Side-chain swaps in a minibinder against a bacterial transcriptional activator domain

The target, a bacterial transcriptional activator domain: MYVKTMMRVSCYLYTKKRYDEMMLMNYQAVLFKSFNEGLHYYYMKGLVATRNYREALKYYDELNDIFLSELGTGLSKRFKQLYDIIIADHAKEESKDMETIMRELSSHDQQNQGFFCSYEIFKYFYELLLKMSIRNEQNYYLIMLQFSDGTLDYEKIGLDFDRVKRLVGSCLRSNDLFTRTSETQPLLLVDCQTEENAHLIIQRISNKFYSV

The starting design, a minibinder of 74 residues: MRRRRKRATLTDDTDDGTVTITVIVEVIEDPGGRPLSIIIDPSKPSSSDDEARRFARLVFAAVERFDALVAEVL

In silico complex, binder last:
Amino acid sequence: MYVKTMMRVSCYLYTKKRYDEMMLMNYQAVLFKSFNEGLHYYYMKGLVATRNYREALKYYDELNDIFLSELGTGLSKRFKQLYDIIIADHAKEESKDMETIMRELSSHDQQNQGFFCSYEIFKYFYELLLKMSIRNEQNYYLIMLQFSDGTLDYEKIGLDFDRVKRLVGSCLRSNDLFTRTSETQPLLLVDCQTEENAHLIIQRISNKFYSV
Amino acid sequence: MRRRRKRATLTDDTDDGTVTITVIVEVIEDPGGRPLSIIIDPSKPSSSDDEARRFARLVFAAVERFDALVAEVL
Repeated sequence: MYVKTMMRVSCYLYTKKRYDEMMLMNYQAVLFKSFNEGLHYYYMKGLVATRNYREALKYYDELNDIFLSELGTGLSKRFKQLYDIIIADHAKEESKDMETIMRELSSHDQQNQGFFCSYEIFKYFYELLLKMSIRNEQNYYLIMLQFSDGTLDYEKIGLDFDRVKRLVGSCLRSNDLFTRTSETQPLLLVDCQTEENAHLIIQRISNKFYSV
Repeated sequence: MRRRRKRATLTDDTDDGTVTITVIVEVIEDPGGRPLSIIIDPSKPSSSDDEARRFARLVFAAVERFDALVAEVL
């Protein structure tokens, strides 16, 4: 019952390009579900659609090993076709020249707002900043927020992530980074000296979000 | 407006030692909404590139298990 419903919701979310919601839903179900290839298929389609090719390749390899070891069969033809697409697109991504990379980096707007990036890029920057923090005595706080519209009886929040992105970005400085793990879950990396300063940032974001 | 806050330490024991993170879960209860926030304090000193890598992996493992992390803290 749950699997059929989740697959129908996954198809709906995919056609509406709500990939992060689809992936989060399917990932949680995969943690508690055994071997429904359809749920894994939509999760991987989400990774491809959001250009998370390295993660998609790792996921495919791990899943294929599990299916071979537990079921004695590999993944379906459609799943293998996704793998071939990932390989081709991953090769293109890795071959970007330095000029293209510099142009993409230069195109980011630094007008007094936080820097939004993909989750994979965010993880890379976090590790680099930790390594650098030994030498420069700076404190960085990682803040994960979950917004919910289920607690507002009269409120039709109706927020898409573009609005959340503008709201969160406006509360952060240009040296601060943020990303999302879902449409309602921003993940922030802030350069502040104290935990209390981190709480002030959270309060500012919360006040702006719920004052609309 | 009520603010509830809980602090916990999550650890990962390895052959090279223990890596810990401090997690702060804050719930802001408000008639209009209720954001759930998790603050992970990365200010614990990292003494090497290997320790920083392990700490970062622990942090993102916790982030990717959001529901379990919230339940463990709350």

The site combined a strand edge with nearby helices. In the starting design, the binder's third strand paired with the target backbone at L142, M144 and Q146, and its side chains reached target Y141, H199 and I202. The binder's helix lay across the target surface running from Y119 to K131, while its first two strands approached target E195 and H199. All structures and binding outcomes here came from computational prediction, and none was measured.

Trial 1. The predicted verdict on K44→P was a large improvement. Neither lysine nor proline held a steady target contact from this binder loop, and binder I39 lost its packing against target I143, so the contacts did not explain the gain. Proline restricts the backbone and may have steadied the loop leaving the third strand. This variant became the current lead.

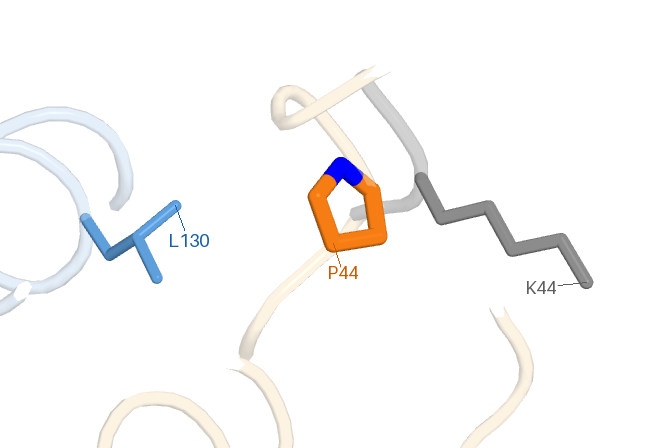
The K44→P swap near target L130, with the old side chain in gray, the new one in orange and the target in blue. Throughout, dashed lines are the polar contacts of just the one model drawn; the text goes by what most predictions agree on, which may be fewer bonds.

Trial 2. For predicted binding, F60→N was very harmful. From the binder's helix, phenylalanine had nestled against target Y119, F122, K123 and Y126. With asparagine, the binder could not be placed reliably on the target. A small polar amide was probably a poor substitute for a ring on this largely aromatic surface, and F60 was retained.

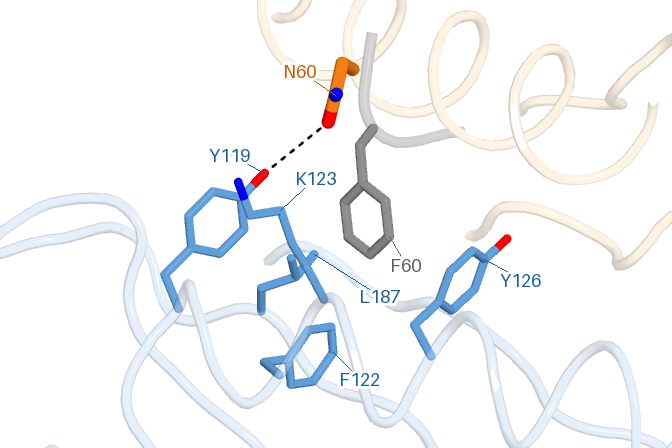
F60→N with target Y119, F122, K123, Y126 and L187.

Trial 3. With P42→L built in, the binder was expected to be a looser partner. Proline, in the third strand, had rested on target Y141. Leucine reached target Y126 and Y140 as well, but the salt bridge from binder E64 to target K123 disappeared. Accommodating leucine may have disturbed the fit elsewhere, and the swap was dropped.

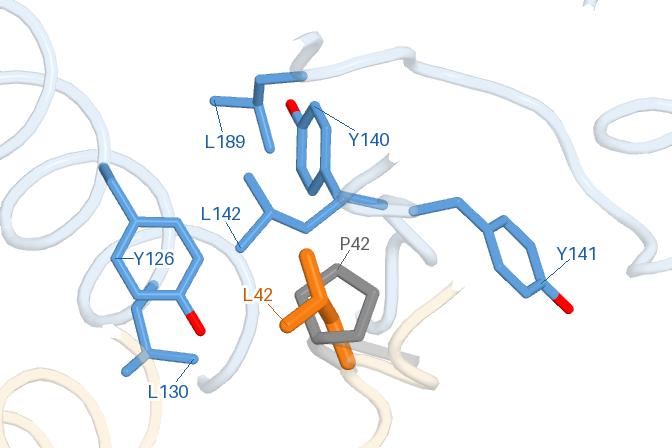
P42→L among target residues including Y126, Y140 and Y141.

Trial 4. The variant carrying I38→T and S48→D had lower predicted affinity than the current lead. Threonine lay against target L145 and I202, without the backbone hydrogen bond that I38 had made from the third strand to target M144. In the binder's loop, aspartate gave up serine's glancing contact with target I134. Binder E64 again lost its salt bridge to target K123. Disturbed strand pairing was a plausible cause, but the swaps were not tested apart, and neither was kept.

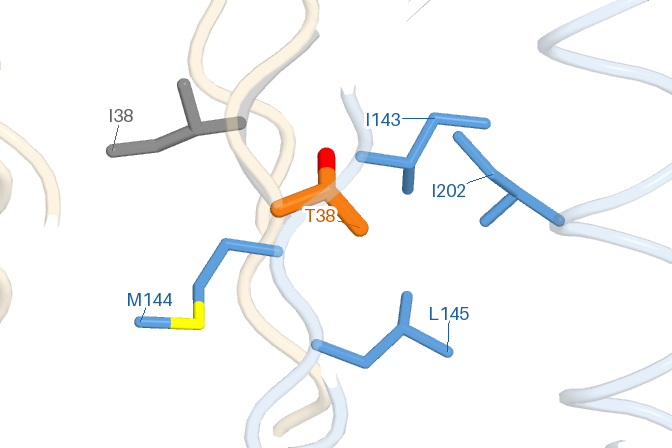
I38→T with target I143, M144, L145 and I202.

Trial 5. For I39→L with V59→A, the model expected binding to rise. In the third strand, leucine kept isoleucine's contacts with target Y141, A198 and H199, and exchanged I202 for I143 and E195. In the helix, alanine still met target Y126, as valine had. The reshaped hydrophobic side chains may have seated the binder better, though neither could be credited alone. Both entered the current lead, in which binder D41 now sat near the similarly charged target E195.

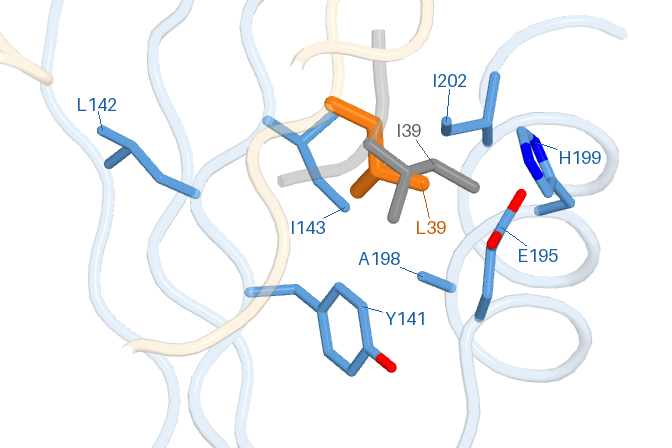
I39→L with target residues including Y141, I143, E195, H199 and I202.

Trial 6. Judged against the current lead, R53→Y conferred no clear change in modelled binding. Arginine, on the binder's helix, had leaned on target E127 close to the positive charge of target K131. Tyrosine kept the E127 contact and removed that pairing of like charges, while binder A59 lost touch with target Y126. Any electrostatic relief was apparently small or offset, and R53 stayed.

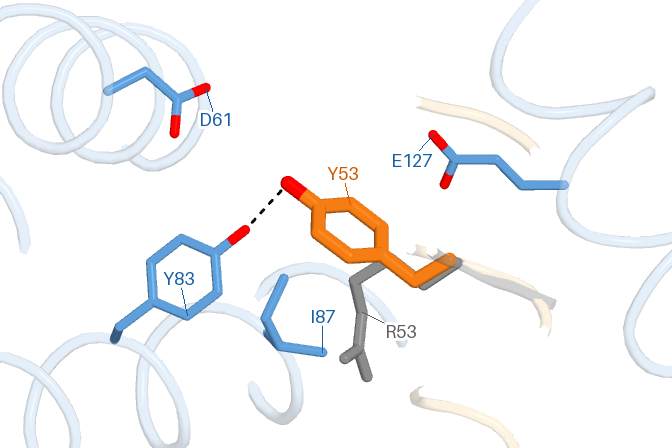
R53→Y, with the old binder laid onto the new pose, near target D61, Y83, I87 and E127.

Trial 7. Taken together, R34→N and I38→L were a predicted setback. In the binder's loop, asparagine grazed target S148 and Y210 as arginine had, but no longer Q146. Leucine preserved the strand's backbone bond to target M144 and also packed against that residue. Binder R5 moved its salt bridge from target E196 to E195, and binder E64 lost its packing on target Y119. These mixed changes singled out no cause, although both variants that replaced I38 had now fared worse. The current lead stood.

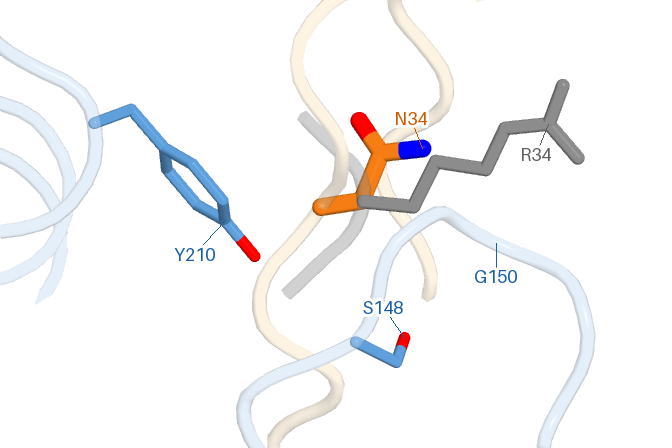
R34→N with target S148, G150 and Y210.

Trial 8. For computed binding, D41→I was beneficial. Aspartate had placed a negative charge on the third strand near target E195, whereas isoleucine packed against target L142 and formed a backbone hydrogen bond with it. The pose shifted, and the strand pairing moved along by one residue: binder S37, L39 and I41 now faced target Q146, M144 and L142. Relief of repulsion, added hydrophobic contact and isoleucine's preference for strands could all have contributed. The swap joined the current lead.

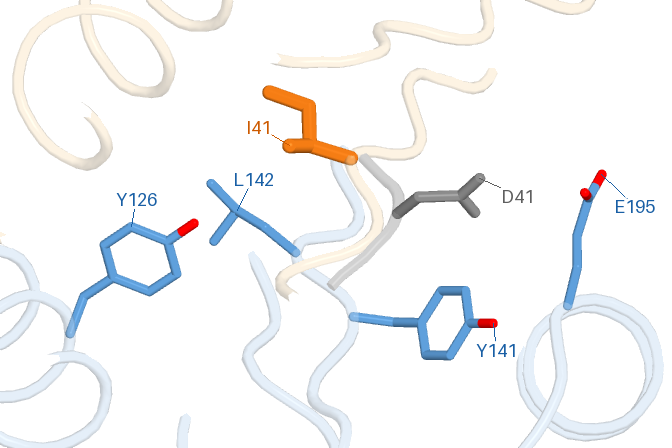
D41→I with target Y126, Y141, L142 and E195.

Trial 9. Given S46→W, the binder was predicted to remain much the same partner. This loop position hydrogen-bonded to target S133 through its backbone, which tryptophan did just as serine had. Binder F66 gained a contact with target Q185, but the large new ring found no steady packing of its own, which may explain the indifference. S46 was retained.

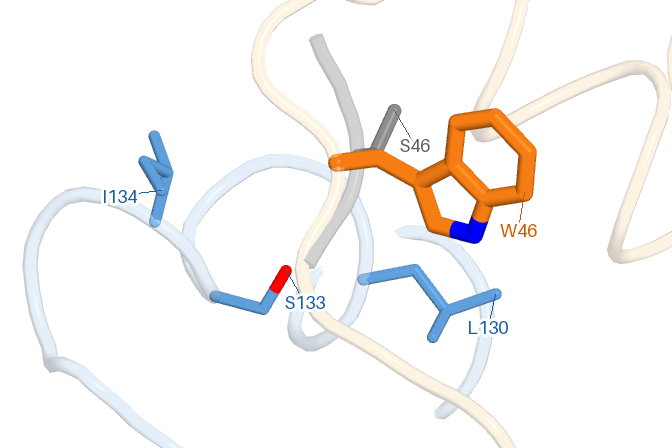
S46→W with target L130, S133 and I134.

Trial 10. The variant with R3→L and S43→V was similar to the current lead in predicted affinity. In the first strand, leucine lost arginine's faint contact with target H199. In the third, valine kept serine's packing on target Y126 and Y140 and its backbone bond to Y140, trading a hydrogen bond to Y126 for contact with target L130. Among other changes, binder F55 came away from L130. Gains and losses may have cancelled, and neither swap was carried forward.

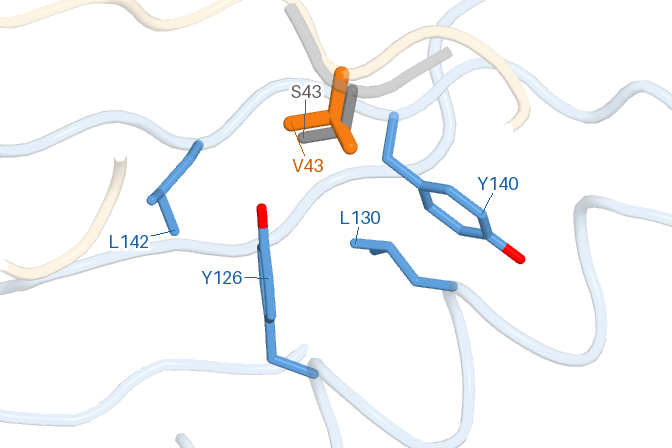
S43→V with target Y126, L130, Y140 and L142.

Trial 11. For P42→I, the model expected binding to hold. Isoleucine extended proline's contact with target Y141 to N139 and E195. Binder I28 and D30 picked up target Y210, while binder R5 lost its salt bridge to E195. Leucine had done worse at this position, but in an earlier lead, so either side-chain shape or context could have made the difference. Neither larger residue helped, and P42 stayed.

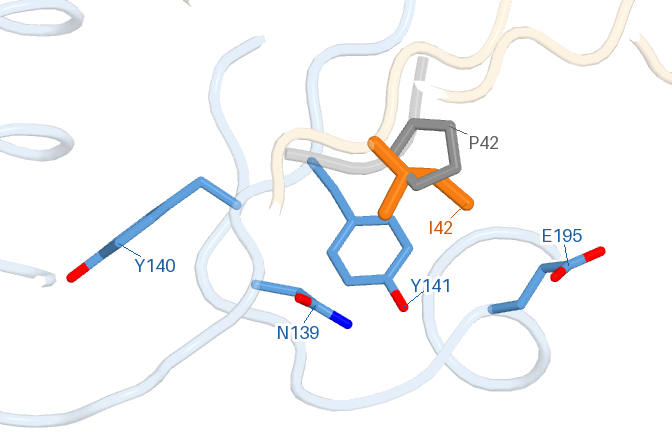
P42→I with target N139, Y140, Y141 and E195.

Trial 12. Set against the current lead, F66→Y left predicted binding essentially unchanged. On the binder's helix, tyrosine preserved phenylalanine's packing on target M144 and Q146, reached Q185 and hydrogen-bonded to the backbone of Q146. Such a bond may only repay the cost of taking a hydroxyl out of water. The swap was not adopted.

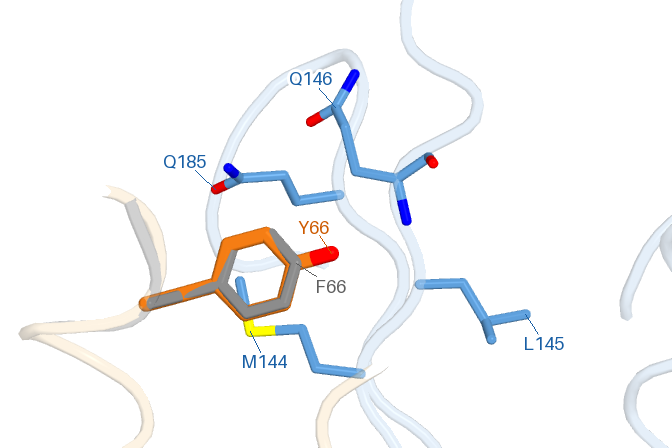
F66→Y, with the old binder laid onto the new pose, near target M144, L145, Q146 and Q185.

Trial 13. In summary, R5→H was computed to be a neutral change. Arginine in the first strand had formed a salt bridge with target E195, while histidine made no lasting target contact. Binder L39 gained packing on target M144. The bridge seemed dispensable, as ion pairs exposed to water often are, but the current lead kept R5.

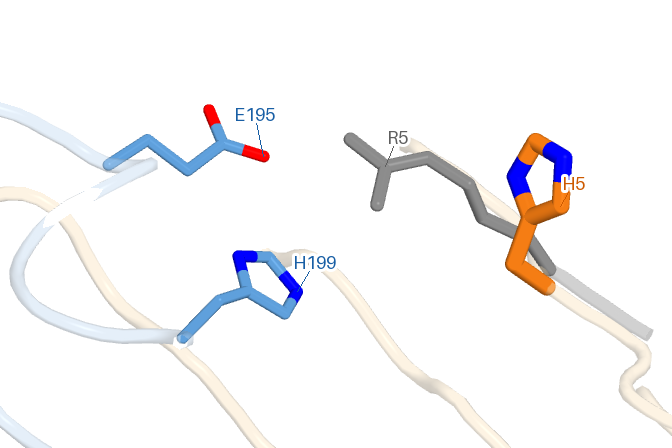
R5→H with target E195 and H199.

Trial 14. For modelled binding, F66→V was inconsequential. Valine still met target M144 but lost the ring's contact with Q146, and binder D67 moved its hydrogen bond from target Q185 to Q146. Together with the tyrosine result, this suggested that the position tolerated different sizes of side chain, each of which reached M144. F66 remained.

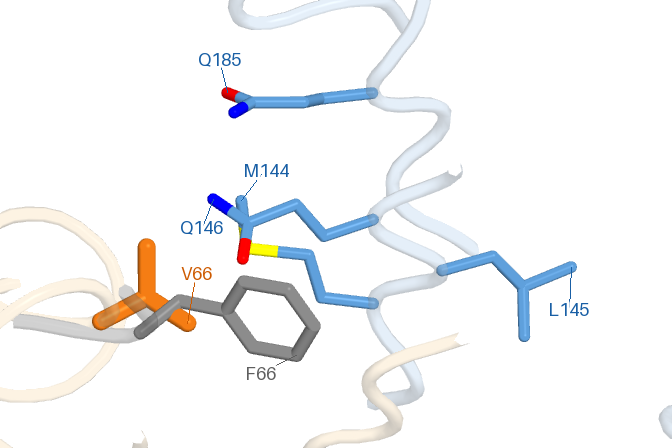
F66→V with target M144, L145, Q146 and Q185.

Trial 15. With P35→Y and R53→K installed, the target was expected to find the binder a comparable partner. In the loop before the third strand, tyrosine kept proline's backbone hydrogen bond to target Y210, added one to S148 and lay against G150. In the helix, lysine kept arginine's contact with target E127 without the close approach to K131. These apparently favorable changes did not explain the flat result, and neither swap was kept.

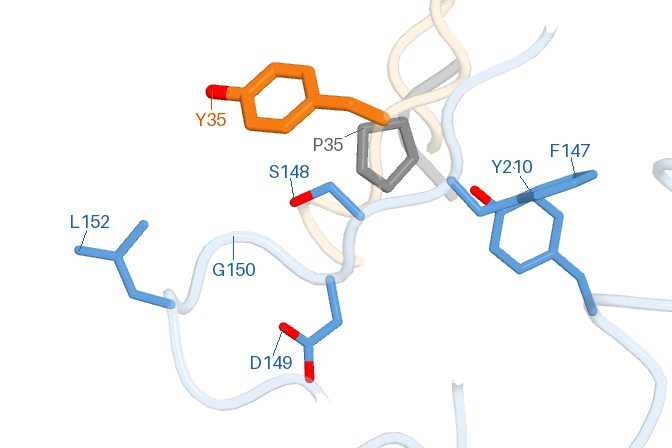
P35→Y with target residues including S148, G150 and Y210.

Trial 16. The E26→L variant had a predicted affinity close to that of the current lead. Glutamate in the second strand had packed against and hydrogen-bonded to target H199, but also lay near the negative target E195. Leucine merely brushed H199. Losing an attraction and a repulsion together may have left little net effect, and E26 stayed.

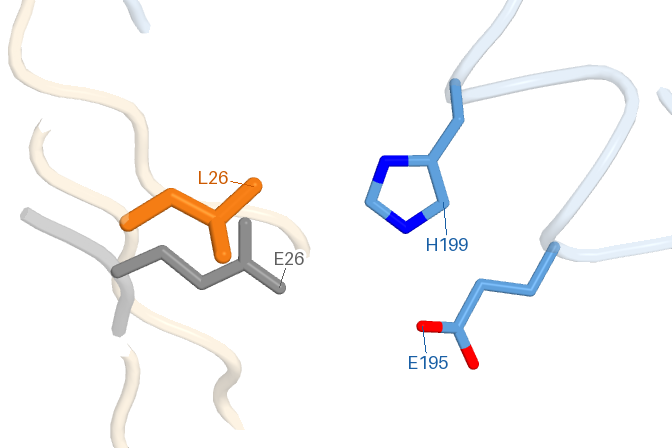
E26→L with target E195 and H199.

Trial 17. For I24→V with E26→A, binding was expected to stay level. Both lay in the second strand, where valine skimmed target E195 as isoleucine had, and alanine shed glutamate's interactions with target H199 and E195. As with leucine at position 26, the result suggested that this strand's side chains added little on balance. The pair was not adopted.

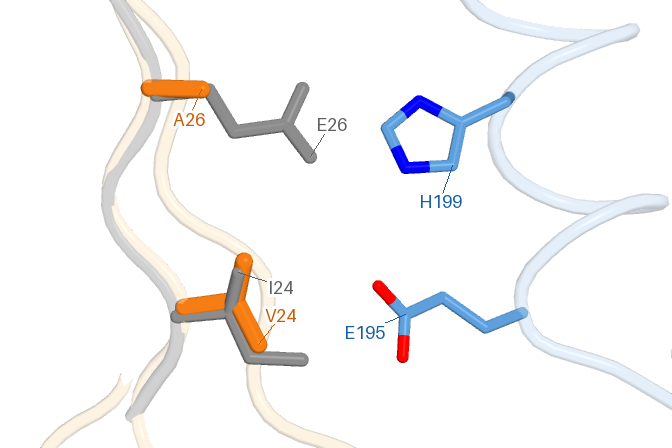
E26→A and I24→V with target E195 and H199.

The best design overall was the lead from trial 8, which carried I39→L, D41→I, K44→P and V59→A. It ranked far above the starting design in predicted binding, and its interface was modelled with confidence.

Its sequence: MRRRRKRATLTDDTDDGTVTITVIVEVIEDPGGRPLSILIIPSPPSSSDDEARRFARLAFAAVERFDALVAEVL

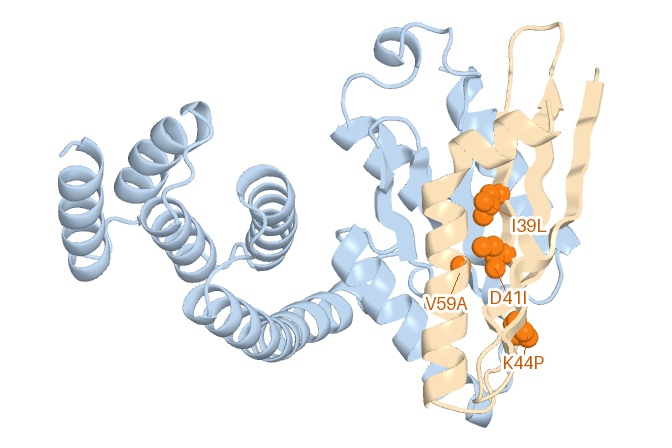
The whole final complex, with the target in pale blue, the binder in pale orange and the side chains that differ from the start as orange spheres.

The predictions favored a binder that paired a largely hydrophobic strand with the target's strand edge. Binder S37, L39, I41 and S43 supplied the backbone bonds to target Q146, M144, L142 and Y140, while binder I38 and I40 packed around target I202. Isoleucine was preferred to aspartate at position 41, and leucine at 39 was favored in company with alanine at 59. Proline suited the loop at 44, perhaps by fixing its shape, and neither replacement bettered proline at 42.

On the binder's helix, the predictions favored phenylalanine at 60 against target Y119, F122, K123 and Y126, with alanines at 56 and 59 beside Y126 and valine at 63 against target M144 and L187. Binder positions 5, 26, 46, 53 and 66 tolerated the alternatives tried, and extra contacts at the margins brought no clear gain. The changes to avoid were a small polar residue at 60, an acidic one at 41 near target E195 and, less certainly because it was never tested alone, the replacement of I38.